# Mutating a nanobody against a ParB/Sulfiredoxin domain protein

The target is a ParB/Sulfiredoxin domain-containing protein from the Terrabacteria group.

Target: MRREDLVTHDAQIARVHEIMAVYESMGIAVQYSLRGVPLHDLIATQDAIEREKYPLVLQHVRDGDLNVPIIVEEHFIDDAEVRYVLDGHCRTRAMIELGHSRIEAYVLFSPAGTFNSNFIAVARKYGNIRVKDLKMV

Starting nanobody, numbered sequentially along its chain: QVQLVESGGALVQPGGSLRLSCAASGFPFRLFNIRWYRQAPGKEREWVAGMYPFGDSTSYEDSVKGRFTISRDDARNTVYLQMNSLKPEDTAVYYCNVEGFGEYWGQGTQVTVSS

Predicted structure:
């Protein structure tokens, strides 16, 4: 993976707005906030980390030139906060490996506490595996 | 209503190339995991390649790495599988699949690699 293949700050916020526009087209009102979130409980919406991509992402995170916030969805399910990573699985894994406890994220949420999300369904299909536990392939 | 239509399957000689298409309607595929599977006669359906949302993360089964490339065209709501250096063991019906609110499959497209 080359440096120019990494997500940029501008690309990431554009992705947030694209996700919100898709939900709006489905009649679902979603908001976002930029804030730090705990790393250890983040649930994956991918079934693996790409083995060839990860070392480069890890190096850029370590060097401080990849600091773009990840994207998560936050839901209250059975009275507990649950956060799903929509984008940034490699960055999340890298931050965990480097010993951090929190990561900056665009947090998508509904004022109602939850909403109909395909990412919940995908994560459940993969066993609600946390990003820290994803295999590398 | 969600529909997926695969196309591009053909008979091709070993070493040849094909590009498969999966056209989606009824949903914006950008938020969904898009996957290619294949099923050879008498075998179970097997995963071939995947593309995660926004297309900047992809994955491949080991036997197709370096030969197959998944890509997408957002304007056409279409995902492609470029297959190069085709081998007889690539012979199968190829299916695209969208993961999300339930599971959506196309009808499949036949690829036959034979001299």
């Amino acid at each position: 993976m080359r440096r120019e293949d990494l997500v940029t700050h501008d690309a990431q916020i554009a992705r947030v707005h694209e996700i919100m526009a898709v939900y709006e087209s489905m009649g679902i009102a979603v908001q976002y906030s930029l804030r730090g979130v705990p790393l250890h409980d983040l649930i994956a919406t991918q079934d693996a980390i790409e083995r060839e991509k990860y070392p480069l992402v890890l190096q850029h995170v370590r060097d401080g030139d990849l600091n773009v916030p990840i994207i998560v969805e936050e839901h209250f399910i059975d009275d507990a906060e649950v956060r799903y990573v929509l984008d940034g699985h490699c960055r999340t894994r890298a931050m965990i490996e480097l010993g951090h406890s929190r990561i900056e994220a665009y947090v998508l949420f509904s004022p109602a506490g939850t909403f109909n999300s395909n990412f919940i369904a995908v994560a459940r299909k993969y066993g609600n595996i946390r990003v820290k536990d994803l295999k590398m392939v | 209503q969600v529909q997926l239509v695969e196309s591009g399957g053909a008979l091709v000689q070993p070493g040849g190339s094909l590009r498969l298409s999966c056209a989606a309607s009824g949903f914006p595929f950008r938020l969904f995991n898009i996957r290619w599977y294949r099923q050879a006669p008498g075998k179970e359906r097997e995963w071939v390649a995947g593309m995660y949302p926004f297309g900047d993360s992809t994955s491949y089964e080991d036997s197709v790495k370096g030969r197959f490339t998944i890509s997408r065209d957002d304007a056409r709501n279409t995902v492609y599988l470029q297959m190069n250096s085709l081998k007889p063991e690539d012979t199968a019906v190829y299916y695209c699949n969208v993961e999300g609110f339930g599971e959506y499959w196309g009808q499949g497209t036949q690829v036959t690699v034979s001299s």

Every structure and outcome here is a computer prediction, unconfirmed by experiment.

## Tyr52→Arg

Can arginine replace this tyrosine in the binder's CDR2?

Prediction: The mutant scores below the starting design. Tyr52 packs against target Gln46 and hydrogen-bonds to target Asp47. Arginine keeps only the packing, and binder Arg35 loses its salt bridge to Asp47. Complementary charge alone apparently cannot replace tyrosine's fit.

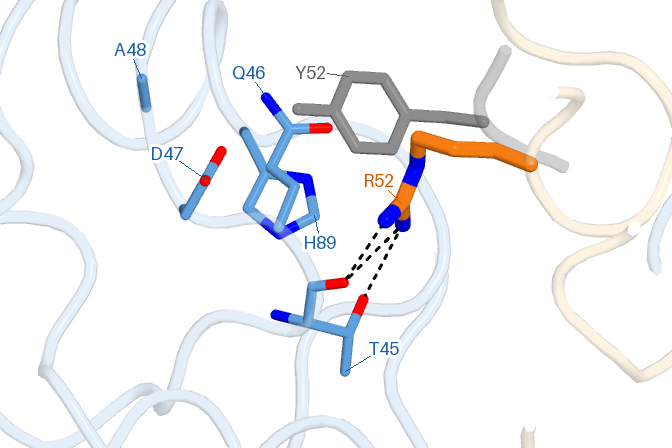
Tyr52→Arg near target Gln46 and Asp47, with the old side chain gray, the new one orange and target residues blue. In every panel, a dashed line is a polar contact in that particular model; the description keeps to bonds found in a majority of the models.

## Thr58→Ala

What if CDR2 carries alanine at 58?

Prediction: It scores level with the starting design, which remains the current lead. Either residue only grazes target Glu50. Binder Arg35 loses its salt bridge here too, without evident cost.

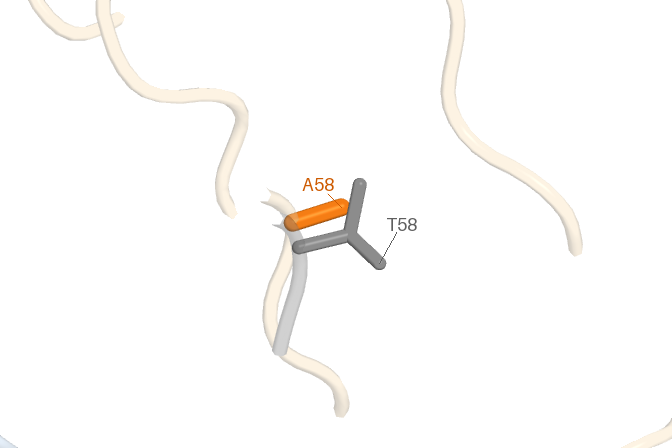
Thr58→Ala, with no target residue near enough to draw.

## Asn33→His

Does histidine suit this CDR1 position?

Prediction: The mutant falls below the current lead. Asn33 hydrogen-bonds to the target's Thr45 backbone and to its Tyr126. Histidine makes neither bond, probably because its bulkier ring cannot match the amide's geometry.

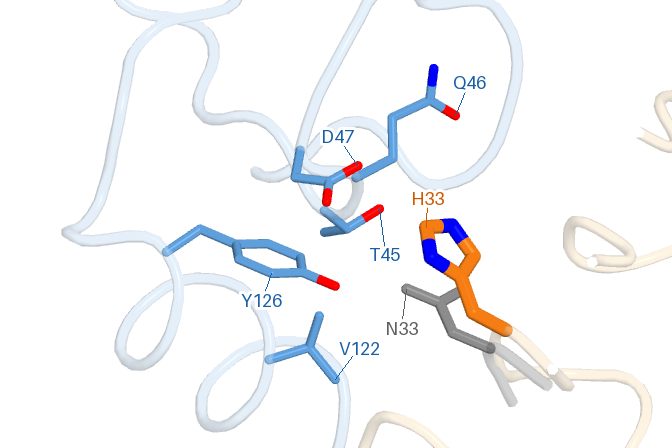
Asn33→His near target Thr45 and Tyr126.

## Phe54→Lys

What does a positive charge do at this CDR2 site?

Prediction: It scores far below the current lead. Phe54 rests against Arg15 and Ile19 on a target helix. The mutant has no reliable placement, but lysine would plausibly sacrifice that packing and repel Arg15.

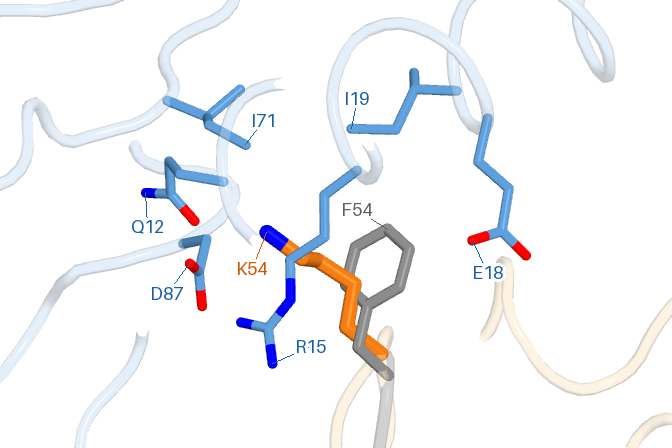
Phe54→Lys, overlaid on the earlier design's pose, near target Arg15 and Ile19.

## Arg35→Pro + Gly100→Met

How do these CDR1 and CDR3 mutations fare together?

Prediction: The pair scores below the current lead. Proline forfeits Arg35's salt bridge to target Asp47, while methionine merely brushes target Asn118, as glycine did. Either mutation could be responsible.

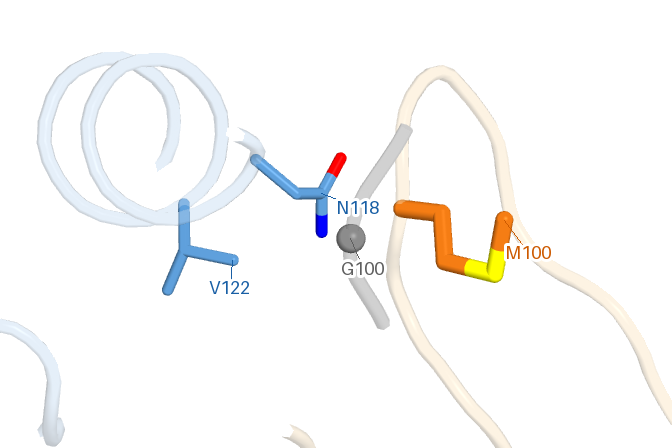
Gly100→Met near target Asn118 and Val122.

## Phe101→Pro

Can CDR3 take a proline here?

Prediction: This mutant lands below the current lead. Phe101 spreads over target Met26, Asn116, Ser117 and Asn118, whereas proline packs only against Asn118. The patch seems to need a broad side chain.

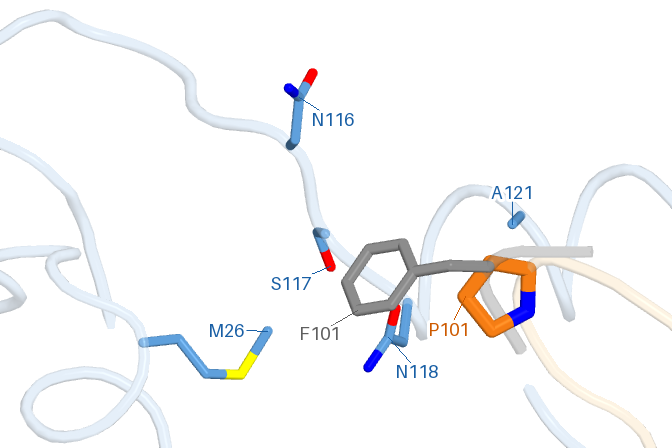
Phe101→Pro near target Met26, Asn116, Ser117 and Asn118.

## Arg30→Thr + Tyr52→Asp

What follows from changing the charge of both CDR1 and CDR2?

Prediction: The score drops far below the current lead's, and the model cannot place the binder with confidence. Threonine cannot reproduce Arg30's salt bridge to target Glu18, and aspartate would bring like charge toward target Asp47. Their effects cannot be separated.

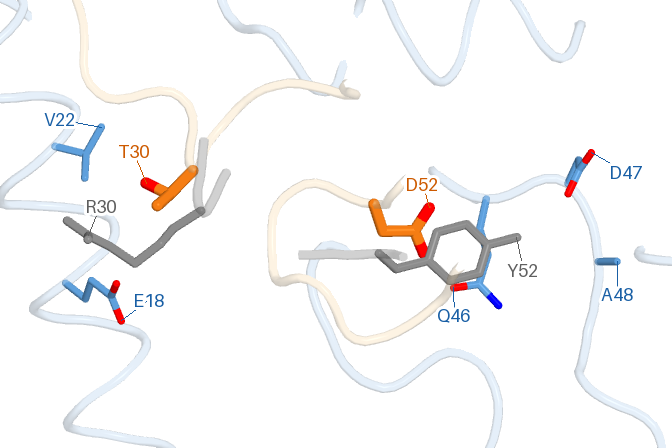
Arg30→Thr + Tyr52→Asp near target Glu18, Gln46 and Asp47.

## Pro53→Ile

How does isoleucine compare with this CDR2 proline?

Prediction: It scores above the starting design and becomes the current lead. Proline grazes target Phe119, and isoleucine also brushes target Leu86. Binder Thr58 and Gly100 gain backbone hydrogen bonds to target Glu50 and Asn118, though CDR1 loses some packing. Removing proline's constraint may let the loop settle differently.

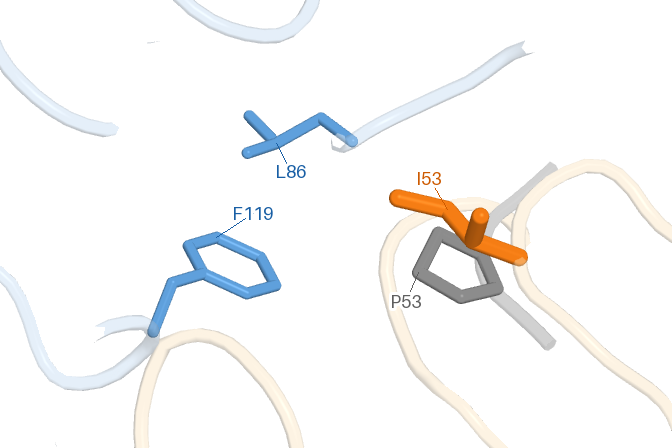
Pro53→Ile near target Leu86 and Phe119.

## Thr58→Ala + Ser59→Val

What happens when these CDR2 neighbors both lose their hydroxyls?

Prediction: The pair scores above the current lead and takes its place. Val59 packs against target Val137, which serine hardly reached, and Ala58 keeps the backbone bond to target Glu50. CDR1 also recovers its packing. The new hydrophobic contact is a plausible cause, but this mutant does not isolate it.

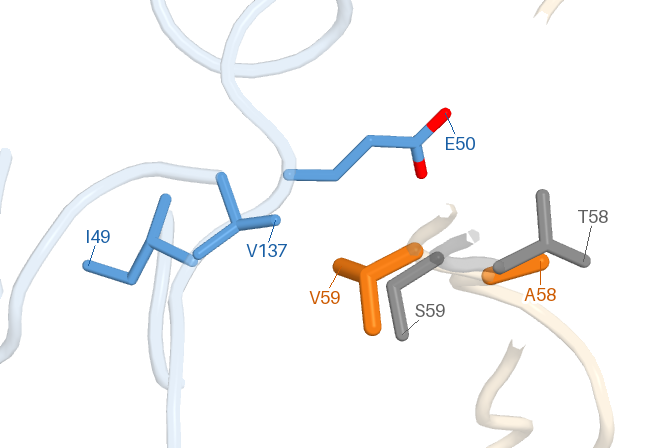
Thr58→Ala + Ser59→Val near target Glu50 and Val137.

## Arg35→Asn

Will a short, neutral side chain serve at 35?

Prediction: The mutant scores below the current lead. Arginine forms a salt bridge with target Asp47, while asparagine makes no lasting target contact. Length and charge probably both help, although Thr58→Ala lost that bridge without penalty, so it may not be the whole explanation.

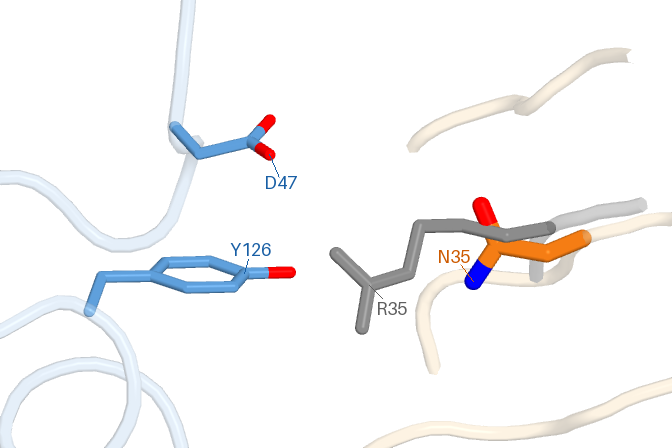
Arg35→Asn near target Asp47 and Tyr126.

## Leu31→Pro + Tyr52→Leu

What if CDR1 gains a proline and CDR2 a leucine?

Prediction: Together they score far below the current lead. Leu31 nestles against target Ile19, Val22 and Phe119, which proline only skims. Leu52 packs against target Glu50 but lacks tyrosine's hydrogen bonds to target Asp47 and the Ala48 backbone. Both losses may contribute.

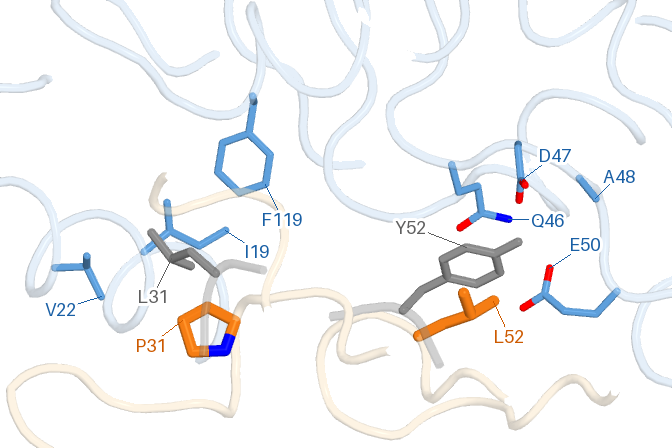
Leu31→Pro + Tyr52→Leu near target Ile19, Val22, Asp47 and Phe119.

## Ser57→Ala + Gly102→Leu

How does the binder respond to more hydrophobic residues in CDR2 and CDR3?

Prediction: Its score falls far below the current lead's. Ala57 lacks serine's hydrogen bond to target Glu50, and binder Ala58 loses its backbone bond there. Position 102 makes no sustained target contact either way, though replacing glycine could strain CDR3. The contacts do not fully explain so large a drop.

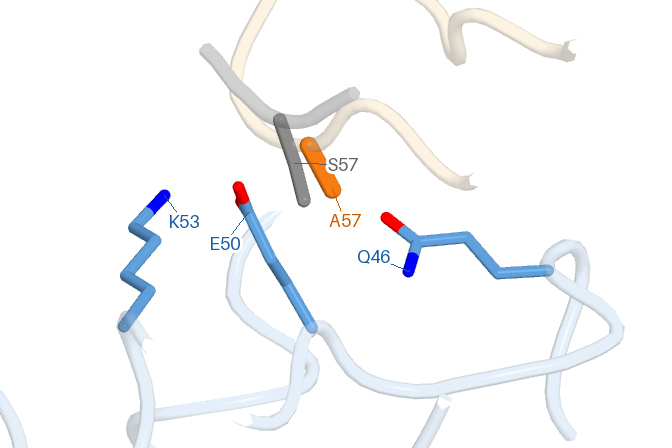
Ser57→Ala near target Gln46, Glu50 and Lys53.

## Glu99→Gln

What does neutralizing this CDR3 glutamate do?

Prediction: The mutant scores above the current lead and replaces it. In the outgoing lead, Glu99 only packs against target Lys125. Glutamine keeps that contact and adds packing and a hydrogen bond with target Tyr126, suggesting that the site suits an amide and needs no negative charge. Binder Leu31 also gains contacts with target Tyr23 and Asn118, while binder Ser57's bond to target Glu50 disappears.

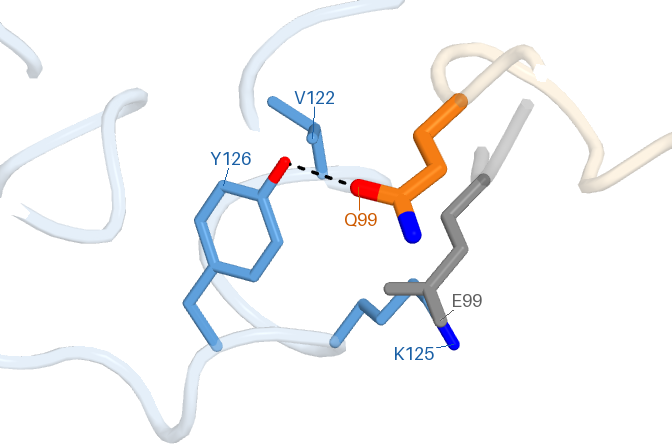
Glu99→Gln near target Lys125 and Tyr126.

## Arg35→Asn with Gln99

How does asparagine at 35 behave now that Gln99 is present?

Prediction: It scores far below the current lead. The salt bridge to target Asp47 goes again, along with binder Trp47's packing on target Val137 and binder Tyr52's bond to the target's Ala48 backbone. Arginine may help seat this whole face of the nanobody.

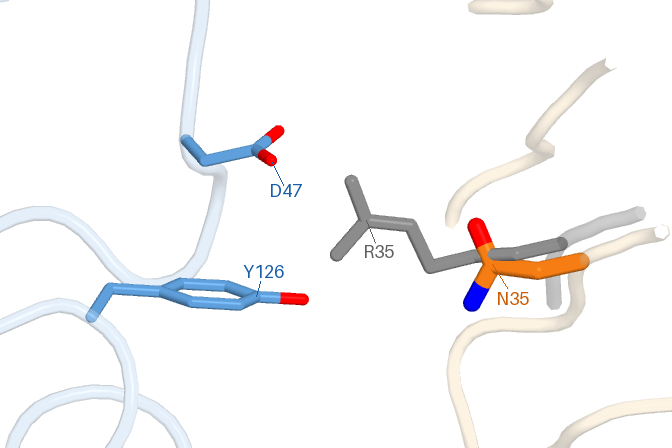
Arg35→Asn near target Asp47 and Tyr126.

## Asn33→Phe

Can a hydrophobic ring stand in for this amide?

Prediction: The result is far below the current lead. Phenylalanine packs against target Thr45, Val122 and Tyr126 but forms neither of asparagine's hydrogen bonds, and binder Arg35 loses its salt bridge. As with histidine, a ring seems ill suited to this small polar site.

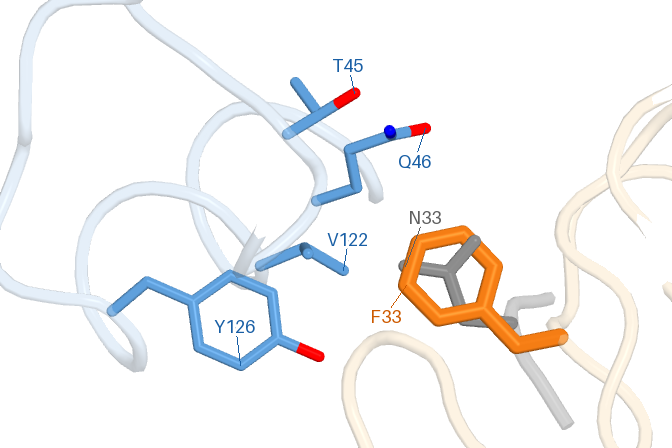
Asn33→Phe near target Thr45, Val122 and Tyr126.

## Tyr52→Thr + Glu103→Arg

What about a smaller hydroxyl-bearing residue in CDR2 and a charge reversal in CDR3?

Prediction: This combination scores far below the current lead, with no dependable binding pose. Threonine is probably too short for tyrosine's bonds to target Asp47 and Ala48. Arginine would replace Glu103's salt bridge to target Lys125 with repulsion. Neither mutation can be singled out.

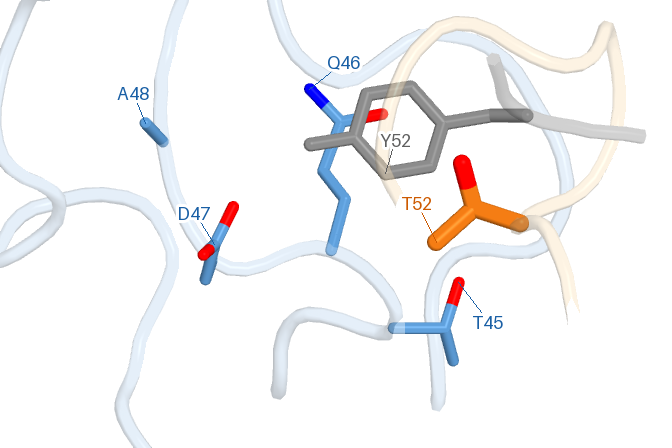
Tyr52→Thr near target Gln46, Asp47 and Ala48.

## Ala58→Thr

What happens when threonine returns to 58?

Prediction: The score is essentially unchanged, and the current lead keeps Ala58. Alanine now only grazes target Glu50, whereas Thr58 and binder Ser57 both hydrogen-bond to it, without evident benefit. This points to Val59 as the likelier source of the earlier pair's gain.

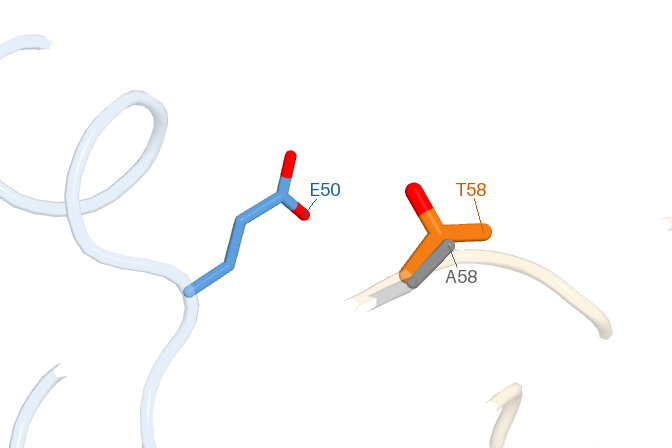
Ala58→Thr near target Glu50.

## Leu31→Ile

Does the branching of this CDR1 side chain matter?

Prediction: The mutant scores about even with the current lead, so Leu31 stays. Isoleucine loses packing with target Ile19 and Tyr23 but keeps Val22, Phe119 and Asn118, including the backbone hydrogen bond. Either isomer seems to cover enough of this hydrophobic patch.

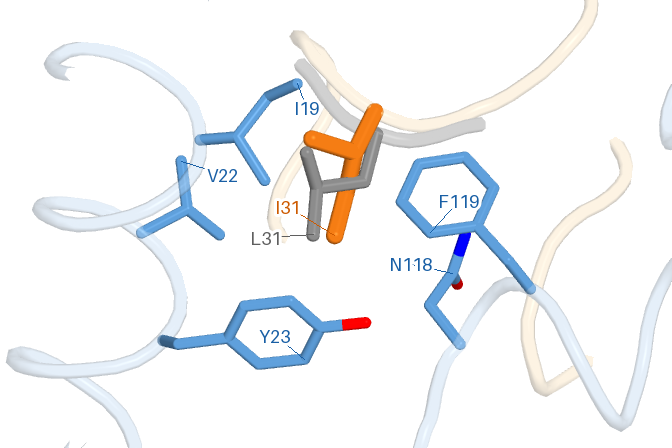
Leu31→Ile near target Ile19, Val22, Tyr23, Asn118 and Phe119.

## What the target asks of a binder

The best design carries Pro53→Ile + Thr58→Ala + Ser59→Val + Glu99→Gln. It scores far above the starting nanobody, and its interface is predicted with confidence.

Final sequence: QVQLVESGGALVQPGGSLRLSCAASGFPFRLFNIRWYRQAPGKEREWVAGMYIFGDSAVYEDSVKGRFTISRDDARNTVYLQMNSLKPEDTAVYYCNVQGFGEYWGQGTQVTVSS

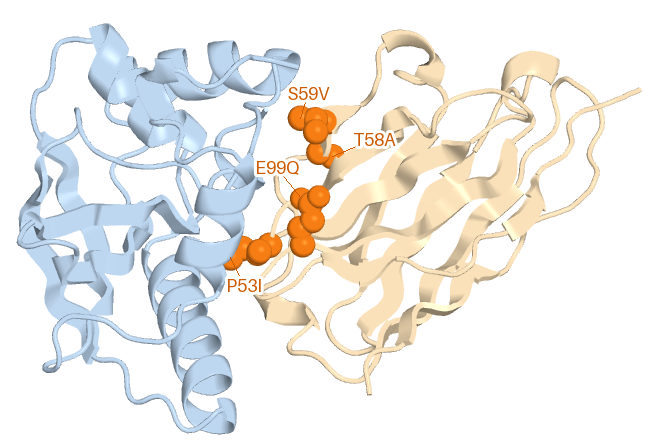
The final complex, with the target pale blue, the binder pale orange and side chains differing from the start as orange spheres.

The predictions favor hydrophobic cover for the target's helices: leucine or isoleucine at binder position 31 against Val22 and Phe119, and phenylalanines at 54 and 101 against Ile19 and Met26, respectively. Binder Ile53 and Val59 add packing on target Phe119 and Val137 in the final model.

Along the target loop from Thr45 to Ala48, they favor precise polar partners: the binder's small Asn33, long and positive Arg35, and hydrogen-bonding Tyr52. Target Tyr126 suits binder Gln99. Binder Arg30 and Glu103 complement target Glu18 and Lys125, though neither is tested alone, while position 58 accepts alanine or threonine.

The predictions argue against rings at binder position 33, shortening Arg35, replacing Tyr52, lysine at 54 and proline at 101. Extra packing or a promising charge does not appear to repay the loss of well-placed hydrogen bonds at 33 and 52.